The surface that the binder covered on its target, a regulator of ribonuclease activity B domain-containing protein from Betaproteobacteria, was a face of β-strands rich in acidic side chains, together with the C-terminal tail. The binder was a nanobody. All structures and binding outcomes described here came from computational prediction, and none was measured experimentally.

Target sequence: MHRSGDDLTVKRDMDFAFLFPEEGRARAFERKAAAMGYEVDVSWFKEKRAWDVQCTIELVPTHVNVTRIEGELSAVAATEGGRPDGWGCVAQ

Starting nanobody: QVQLVESGGGLVQAGGSLRLSCAASGFDFSRYKMYWYRQAPGKEREWVAAISRSGTKTRYADSVKGRFTISRDNAKNTVYLQMNSLKPEDTAVYYCNVMIHQGGSGFLYYWGQGTQVTVSA

Co-folded model of the target and the binder:
């Protein structure tokens, strides 16, 4: 369960990033993603000139889980003009 | 270049307290969640605590809940771990960690060198 190597069968924080052109739209997405059960953080991403919204959930990082979550969040982000900007998880 | 430098470790008696610091540089610190991990001799590295970018949301491993507090000061580019009611099983090297967007849509992981915490009975 808890190993020093990278054991991808163990739950960990999974982060999914989305970029928005305006703060108001990012905040609208934040509220929707929070209602879906994600921990959500919004910040200005200066280098990309966009509002960066990172959605976090503790989950086993399987291909199925990642694909499902990215698809669900991307559909919601699109309603607010957002686009996906990748995902990641902390290595164990 | 990204650097994470932990400090504040040491030898302490059981029941005592320590405050760890992790000084961060080379990236826009306030845009990223920060993590503490630890690794005891002969054991796997384990997650200890996490803090959101703004510092308003925190999470803890069950083994440390109620005893450890993670915090951050974005003006100083520093994350802290206040460790109270320390136990011998808390003896470990403590690491801070960040996952950063760099180039394209990918993430890169960075670790500090660690700081030793030793809790004597």
């Amino acid at each position: 369960m808890h190993r020093s190597g990278d054991d991808l069968t163990v739950k960990r924080d999974m982060d999914f990033a989305f970029l928005f052109p305006e703060e108001g739209r990012a905040r609208a997405f934040e509220r929707k993603a929070a209602a879906m059960g994600y921990e959500v953080d919004v910040s200005w991403f200066k280098e990309k000139r966009a509002w960066d919204v990172q959605c976090t959930i503790e989950l086993v990082p399987t291909h199925v889980n990642v694909t499902r979550i990215e698809g669900e969040l991307s559909a919601v982000a699109a309603t607010e003009g957002g686009r996906p900007d990748g995902w990641g998880c902390v290595a164990q | 270049q990204v650097q994470l430098v932990e400090s504040g470790g040491g030898l302490v008696q059981a029941g005592g307290s320590l405050r760890l610091s992790c000084a961060a540089s080379g990236f826009d610190f306030s845009r990223y969640k920060m993590y503490w991990y630890r690794q005891a001799p002969g054991k796997e590295r384990e997650w200890v605590a996490a803090i959101s970018r703004s510092g308003t949301k925190t999470r803890y491993a069950d083994s440390v809940k109620g005893r450890f507090t993670i915090s951050r000061d974005n003006a100083k580019n520093t994350v802290y771990l206040q460790m109270n009611s320390l136990k011998p099983e808390d003896t470990a090297v403590y690491y801070c960690n960040v996952m950063i967007h760099q180039g394209g849509s990918g993430f890169l992981y960075y670790w500090g060198q660690g700081t030793q915490v030793t809790v004597s009975a």

Residues were numbered sequentially along each chain, without an antibody numbering scheme. At the outset, the binder's Arg31, Lys33, Arg53 and Arg59 formed salt bridges with target aspartates and a glutamate, while Met99, Phe107 and Tyr109 of CDR3 lay along target residues Gly86 to Ala91. Each step mutated the incumbent, the best design up to that point, and was compared with it.

The first step, Ser105→Asn in CDR3, left predicted binding about the same. The serine had only grazed target Asp85, Gly86 and Trp87, and the asparagine found no lasting partner. Binder His101 gained hydrogen bonds to target Asp85, but the mutation was not kept.

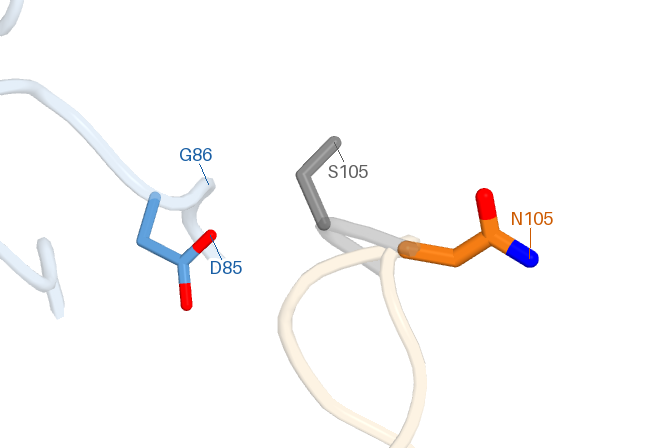
Ser105→Asn near target Asp85 and Gly86, with the old side chain gray, the new one orange and target residues blue. These views use one predicted model apiece and draw its polar contacts as dashes; the text goes by what most predictions agree on, which may be fewer bonds.

Arg59→Asp/Phe107→Asn came out behind in the prediction, and the variant could not be placed reliably on the target. Arg59 in CDR2 had formed salt bridges with target Asp13 and Glu39, which an aspartate would be expected to repel. Phe107 had covered target Gly86 to Gly88. Either change could have been responsible.

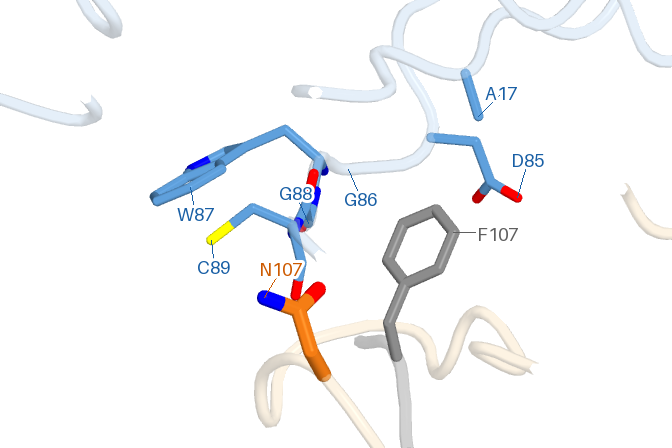
Phe107→Asn, laid onto the earlier design's pose, with target Ala17 and Asp85 to Cys89.

With Arg53→His/Arg59→Tyr, predicted binding was weaker, and the pose was again uncertain. Arg53 in CDR2 had lain against target Asp41, Val42 and Gln54 and formed a salt bridge with Asp52. Removing two positive charges opposite an acidic surface was a plausible cause, although their effects were not separated.

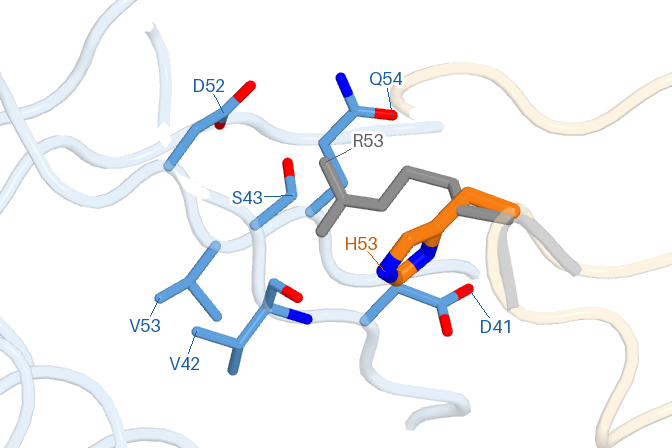
Arg53→His, laid onto the earlier design's pose, with target Asp41 to Ser43 and Asp52 to Gln54.

Tyr109→Asn came out ahead in the prediction and became the incumbent. The smaller residue kept the hydrogen bond to the backbone of target Cys89 and rested against Val90 instead of Cys89 and Ala91. Binder Met99 also reached Val90, and His101 hydrogen-bonded to target Asp85, suggesting that removing the ring let CDR3 settle more favorably along the tail.

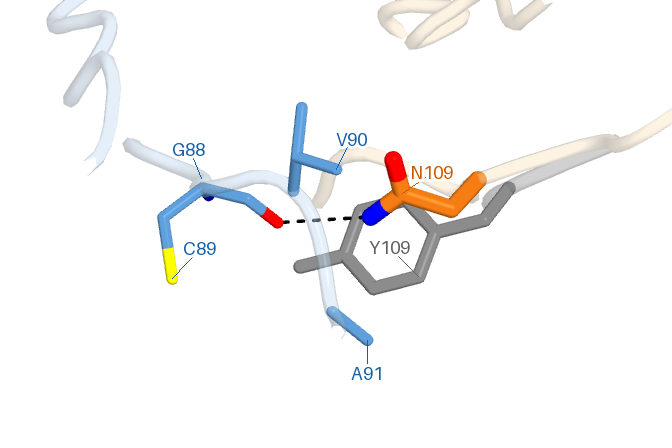
Tyr109→Asn beside target Gly88 to Ala91.

Predicted binding weakened with Tyr35→Leu in CDR1. Leucine still touched target Asp13 but could not reproduce the tyrosine's hydrogen bond to it. A nonpolar group probably suited this carboxylate poorly, and a new bond from the backbone of binder Arg45 to target Gln92 did not compensate.

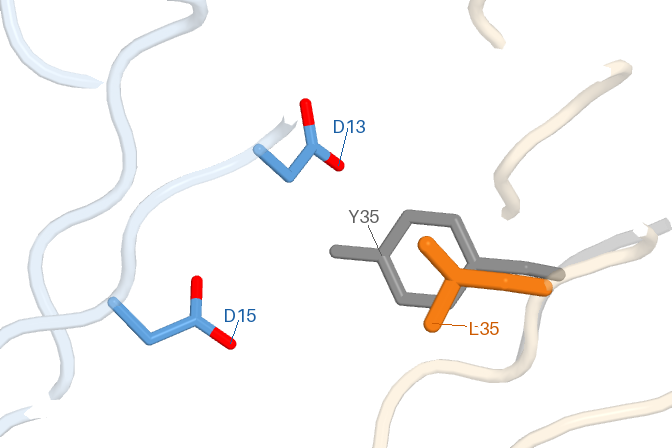
Tyr35→Leu beside target Asp13 and Asp15.

Arg31→Tyr, also in CDR1, fell behind in the prediction. The arginine had lain against target Phe45 while forming a salt bridge with Asp52, whereas the tyrosine made no persistent contact. The site appeared to reward a long, flexible side chain ending in a positive charge.

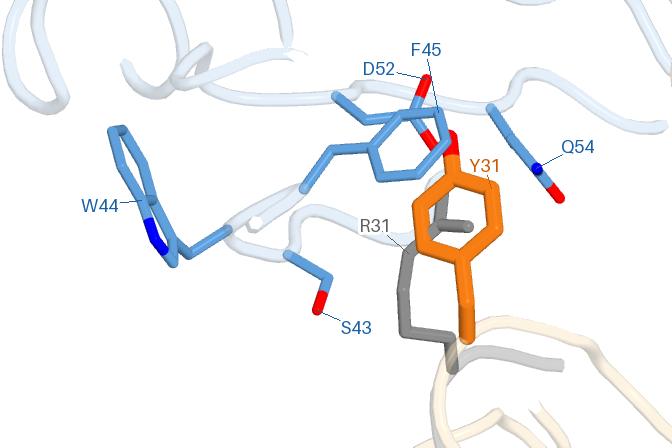
Arg31→Tyr near target Ser43, Trp44, Phe45, Asp52 and Gln54.

Tyr35→Val gave weaker predicted binding. The short valine lost contact with target Asp13 altogether, and binder Lys33 lost its hydrogen bond to target Thr56. Together with the leucine result, this suggested that position 35 needed both reach and a polar tip.

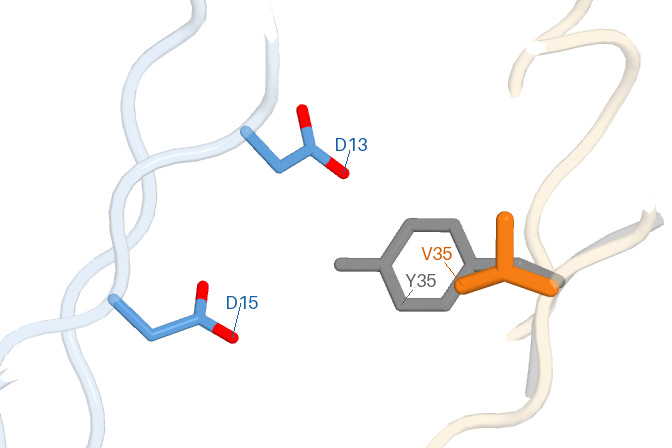
Tyr35→Val near target Asp13 and Asp15.

Lys33→His/Phe107→Tyr came out behind the incumbent in the prediction. Lys33 in CDR1 had formed a salt bridge with target Asp15 and a hydrogen bond with Thr56, but the shorter, largely uncharged histidine only brushed them. Tyr107 retained target Trp87 and Gly88 while losing the phenylalanine's contacts with Asp15, Ala17 and Gln54. Both losses may have contributed.

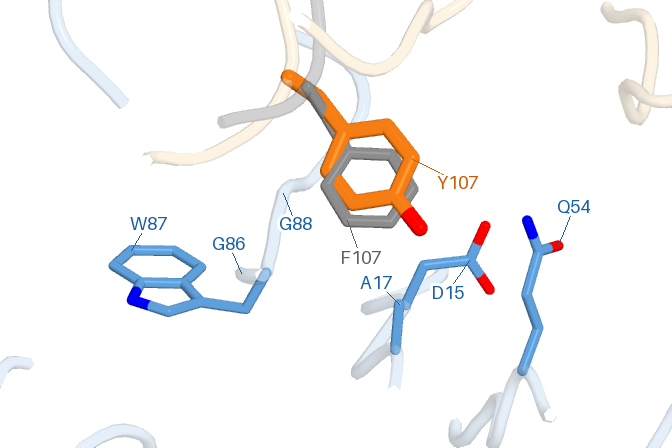
Phe107→Tyr among target Asp15, Ala17, Gln54 and Gly86 to Gly88.

For Asn109→His, predicted binding was weaker. The hydrogen bond to the backbone of target Cys89 survived, but both this residue and binder Trp111 lost contact with target Val90. Like the original tyrosine, the histidine ring seemed to fit the tail less well than a compact amide.

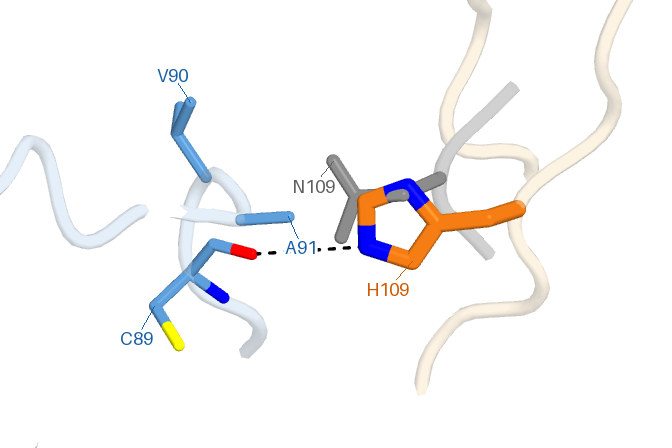
Asn109→His beside target Cys89, Val90 and Ala91.

The binder mutation Thr56→Ser in CDR2 came out ahead in the prediction and was carried forward. Neither residue touched the target consistently, so local contacts did not explain the gain. Elsewhere, binder Ser105 and the backbone of Gly106 engaged target Asp85, and binder Glu44 no longer sat near the like-charged target Asp7.

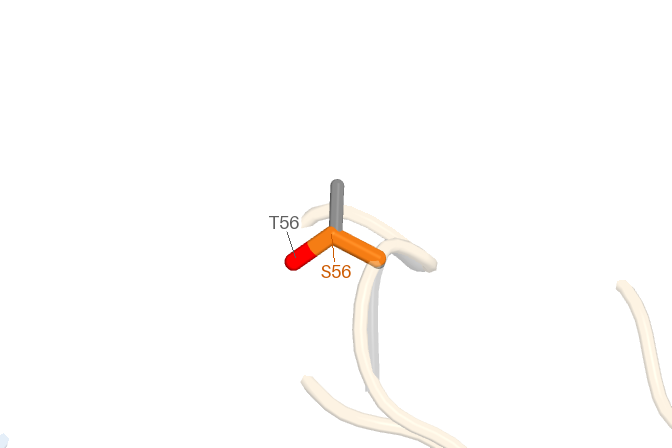
Binder Thr56→Ser, with the old binder laid onto the new pose and no target residue close enough to draw.

Ser105→Ile/Gly106→Glu made predicted binding much weaker. The serine's contact with target Asp85 and the glycine's backbone hydrogen bond to it both disappeared. Ile105 only skimmed target Gly86 and Trp87, and Glu106 found no stable partner. Added bulk, lost glycine flexibility or charge repulsion could each have disturbed this part of CDR3.

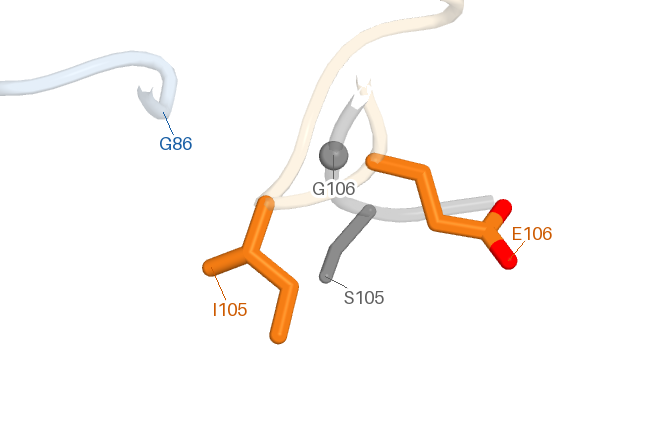
Ser105→Ile/Gly106→Glu near target Gly86, with the old binder laid onto the new pose.

Arg53→Asn/Gly104→Asp strengthened predicted binding, and the pair joined the incumbent. Position 53 gave up a salt bridge with target Asp41, but the asparagine bonded to Asp41 through its own backbone and to the backbone of target Val42. Binder Lys33 switched its salt bridge from target Asp15 to Asp41. Asp104 lost the glycine's backbone bond to target Lys48 and made only glancing contacts. Neither mutation could be credited alone, but a charge at position 53 was evidently dispensable.

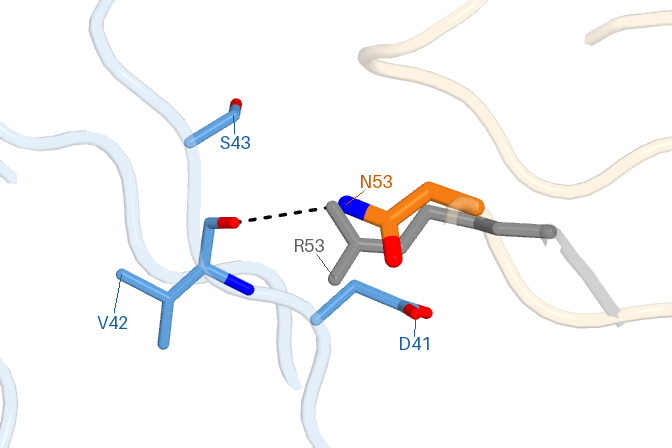
Arg53→Asn beside target Asp41, Val42 and Ser43.

The prediction placed Asn97→Ser/Phe107→Tyr behind the incumbent. Asn97 in CDR3 had made only marginal contact with target Val90, which the serine did not sustain. Tyr107 lost target Gln54 and Gly88, and binder His101 lost its hydrogen bond to target Asp52. The added hydroxyl may have fitted poorly, although tyrosine was never tested here on its own.

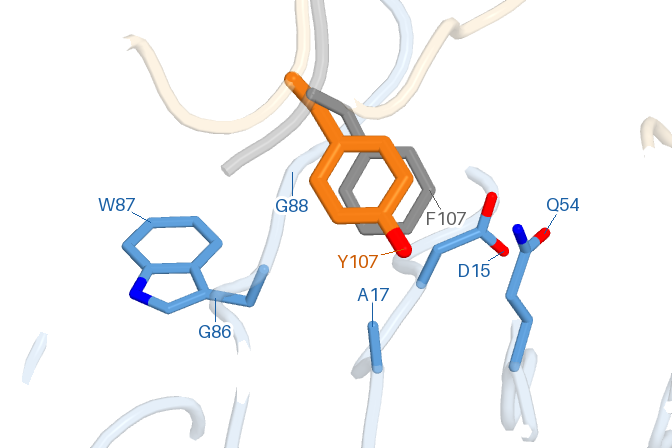
Phe107→Tyr among target Asp15, Ala17, Gln54 and Gly86 to Gly88.

Phe107→Lys drew roughly level in the prediction and was not adopted. The lysine gave up contact with target Ala17 and Gly88, but added a salt bridge to Asp15, a hydrogen bond to Gln54 and a backbone pairing with Trp87. These polar interactions apparently offset the loss of the ring.

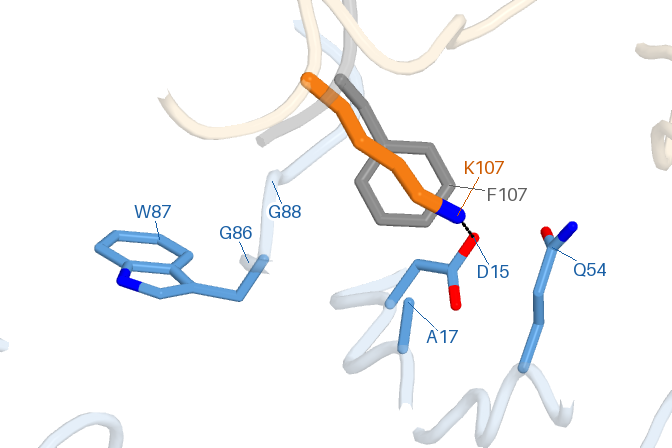
Phe107→Lys among target Asp15, Ala17, Gln54 and Gly86 to Gly88.

Predicted binding was stronger with Met99→Asn/Ser105→Gly, which became the incumbent. Methionine had rested against target Asp15, Cys89 and Val90, whereas asparagine kept Cys89 and hydrogen-bonded to Asp15 and the Gly88 backbone. Gly105 lightly touched target Lys48 and Asp85, where the serine had by then lost steady contact. Binder Asn109 moved its hydrogen bond from the backbone of target Cys89 to that of Ala91. The gain could not be assigned to either mutation.

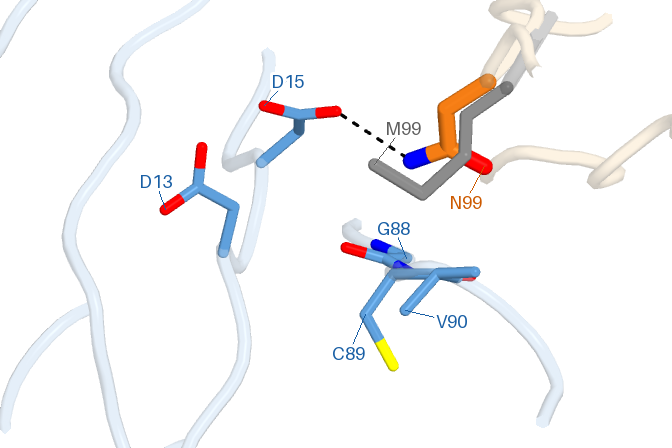
Met99→Asn near target Asp13, Asp15 and Gly88 to Val90.

Asn99→Leu produced no clear change in predicted binding, so the asparagine stayed. Leucine replaced the hydrogen bonds with packing against target Asp15, Gly88 and Cys89, while binder Asp104 gained a salt bridge with target Lys48. The amide's bonds therefore seemed inessential, and the similar size of the two side chains may have mattered more.

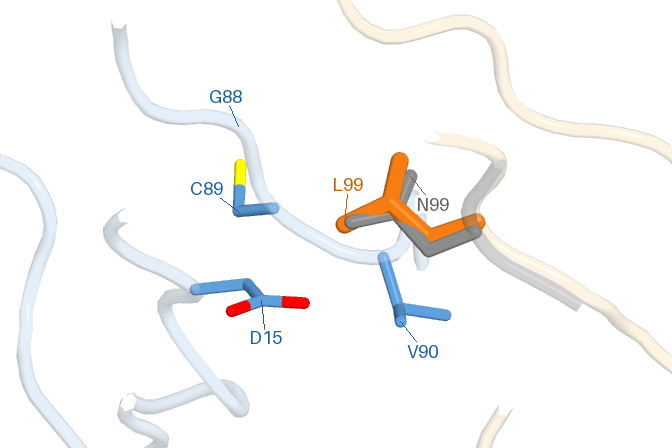
Asn99→Leu beside target Asp15 and Gly88 to Val90.

Phe107→Leu came out behind in the prediction. The phenylalanine had spanned target Asp15, Ala17, Gln54 and Gly86 to Gly88, but leucine engaged only Trp87, and binder His101 lost hydrogen bonds to target Asp52 and Asp85. Leucine presumably offered neither the ring's breadth nor the lysine's compensating charge.

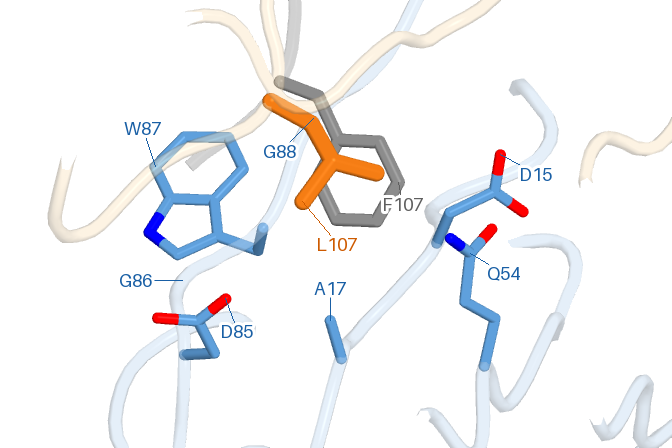
Phe107→Leu among target Asp15, Ala17, Gln54 and Asp85 to Gly88.

With Tyr32→Val/Tyr35→Arg in CDR1, predicted binding was essentially unchanged, and the incumbent stood. Val32 lost the tyrosine's contact with target Gln54, while Arg35 formed salt bridges with target Asp13 and Asp15. This fitted a preference for a long, polar residue at position 35, although a gain and a loss may have cancelled.

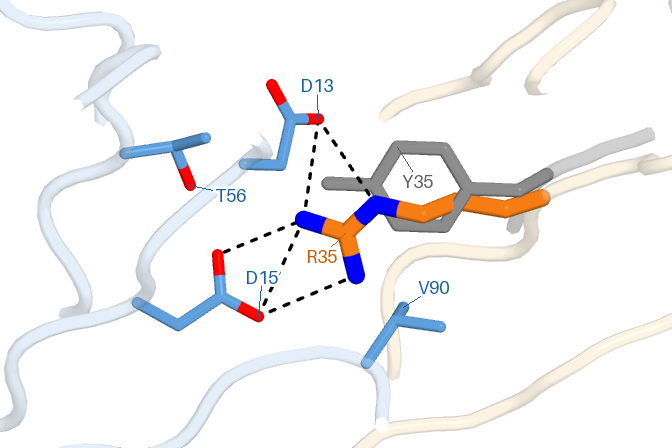
Tyr35→Arg near target Asp13, Asp15, Thr56 and Val90.

The best design overall carried Arg53→Asn/Thr56→Ser/Met99→Asn/Gly104→Asp/Ser105→Gly/Tyr109→Asn. Its predicted binding was far stronger than that of the starting nanobody, and its interface was modelled with confidence.

Final nanobody: QVQLVESGGGLVQAGGSLRLSCAASGFDFSRYKMYWYRQAPGKEREWVAAISNSGSKTRYADSVKGRFTISRDNAKNTVYLQMNSLKPEDTAVYYCNVNIHQGDGGFLNYWGQGTQVTVSA

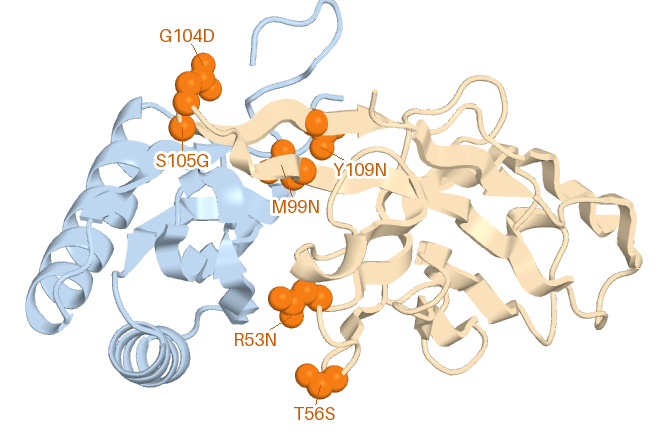
The whole final complex, with the target pale blue, the binder pale orange and side chains that differ from the start as orange spheres.

Overall, the predictions favored positive charges facing the target's acidic strands: binder Arg31 at Asp52 and Phe45, Lys33 at Glu39 and Asp41, and Arg59 at Asp13 and Glu39, although the latter two were only changed alongside other mutations. Binder position 35 favored a long hydrogen-bond donor reaching target Asp13, and a neutral asparagine sufficed at position 53. In CDR3, the favored arrangement had phenylalanine, or comparably lysine, at 107 between target Asp15 and Trp87, asparagine or leucine at 99, and a compact asparagine at 109, which joined framework Tyr37 and Trp111 around target Val90. Binder His101 and the Gly106 backbone held target Asp85. The predictions disfavored aliphatic residues at binder position 35, tyrosine at 31, leucine at 107, rings at 109 and, most strongly, the bulky, acidic pairing of isoleucine and glutamate at 105 and 106.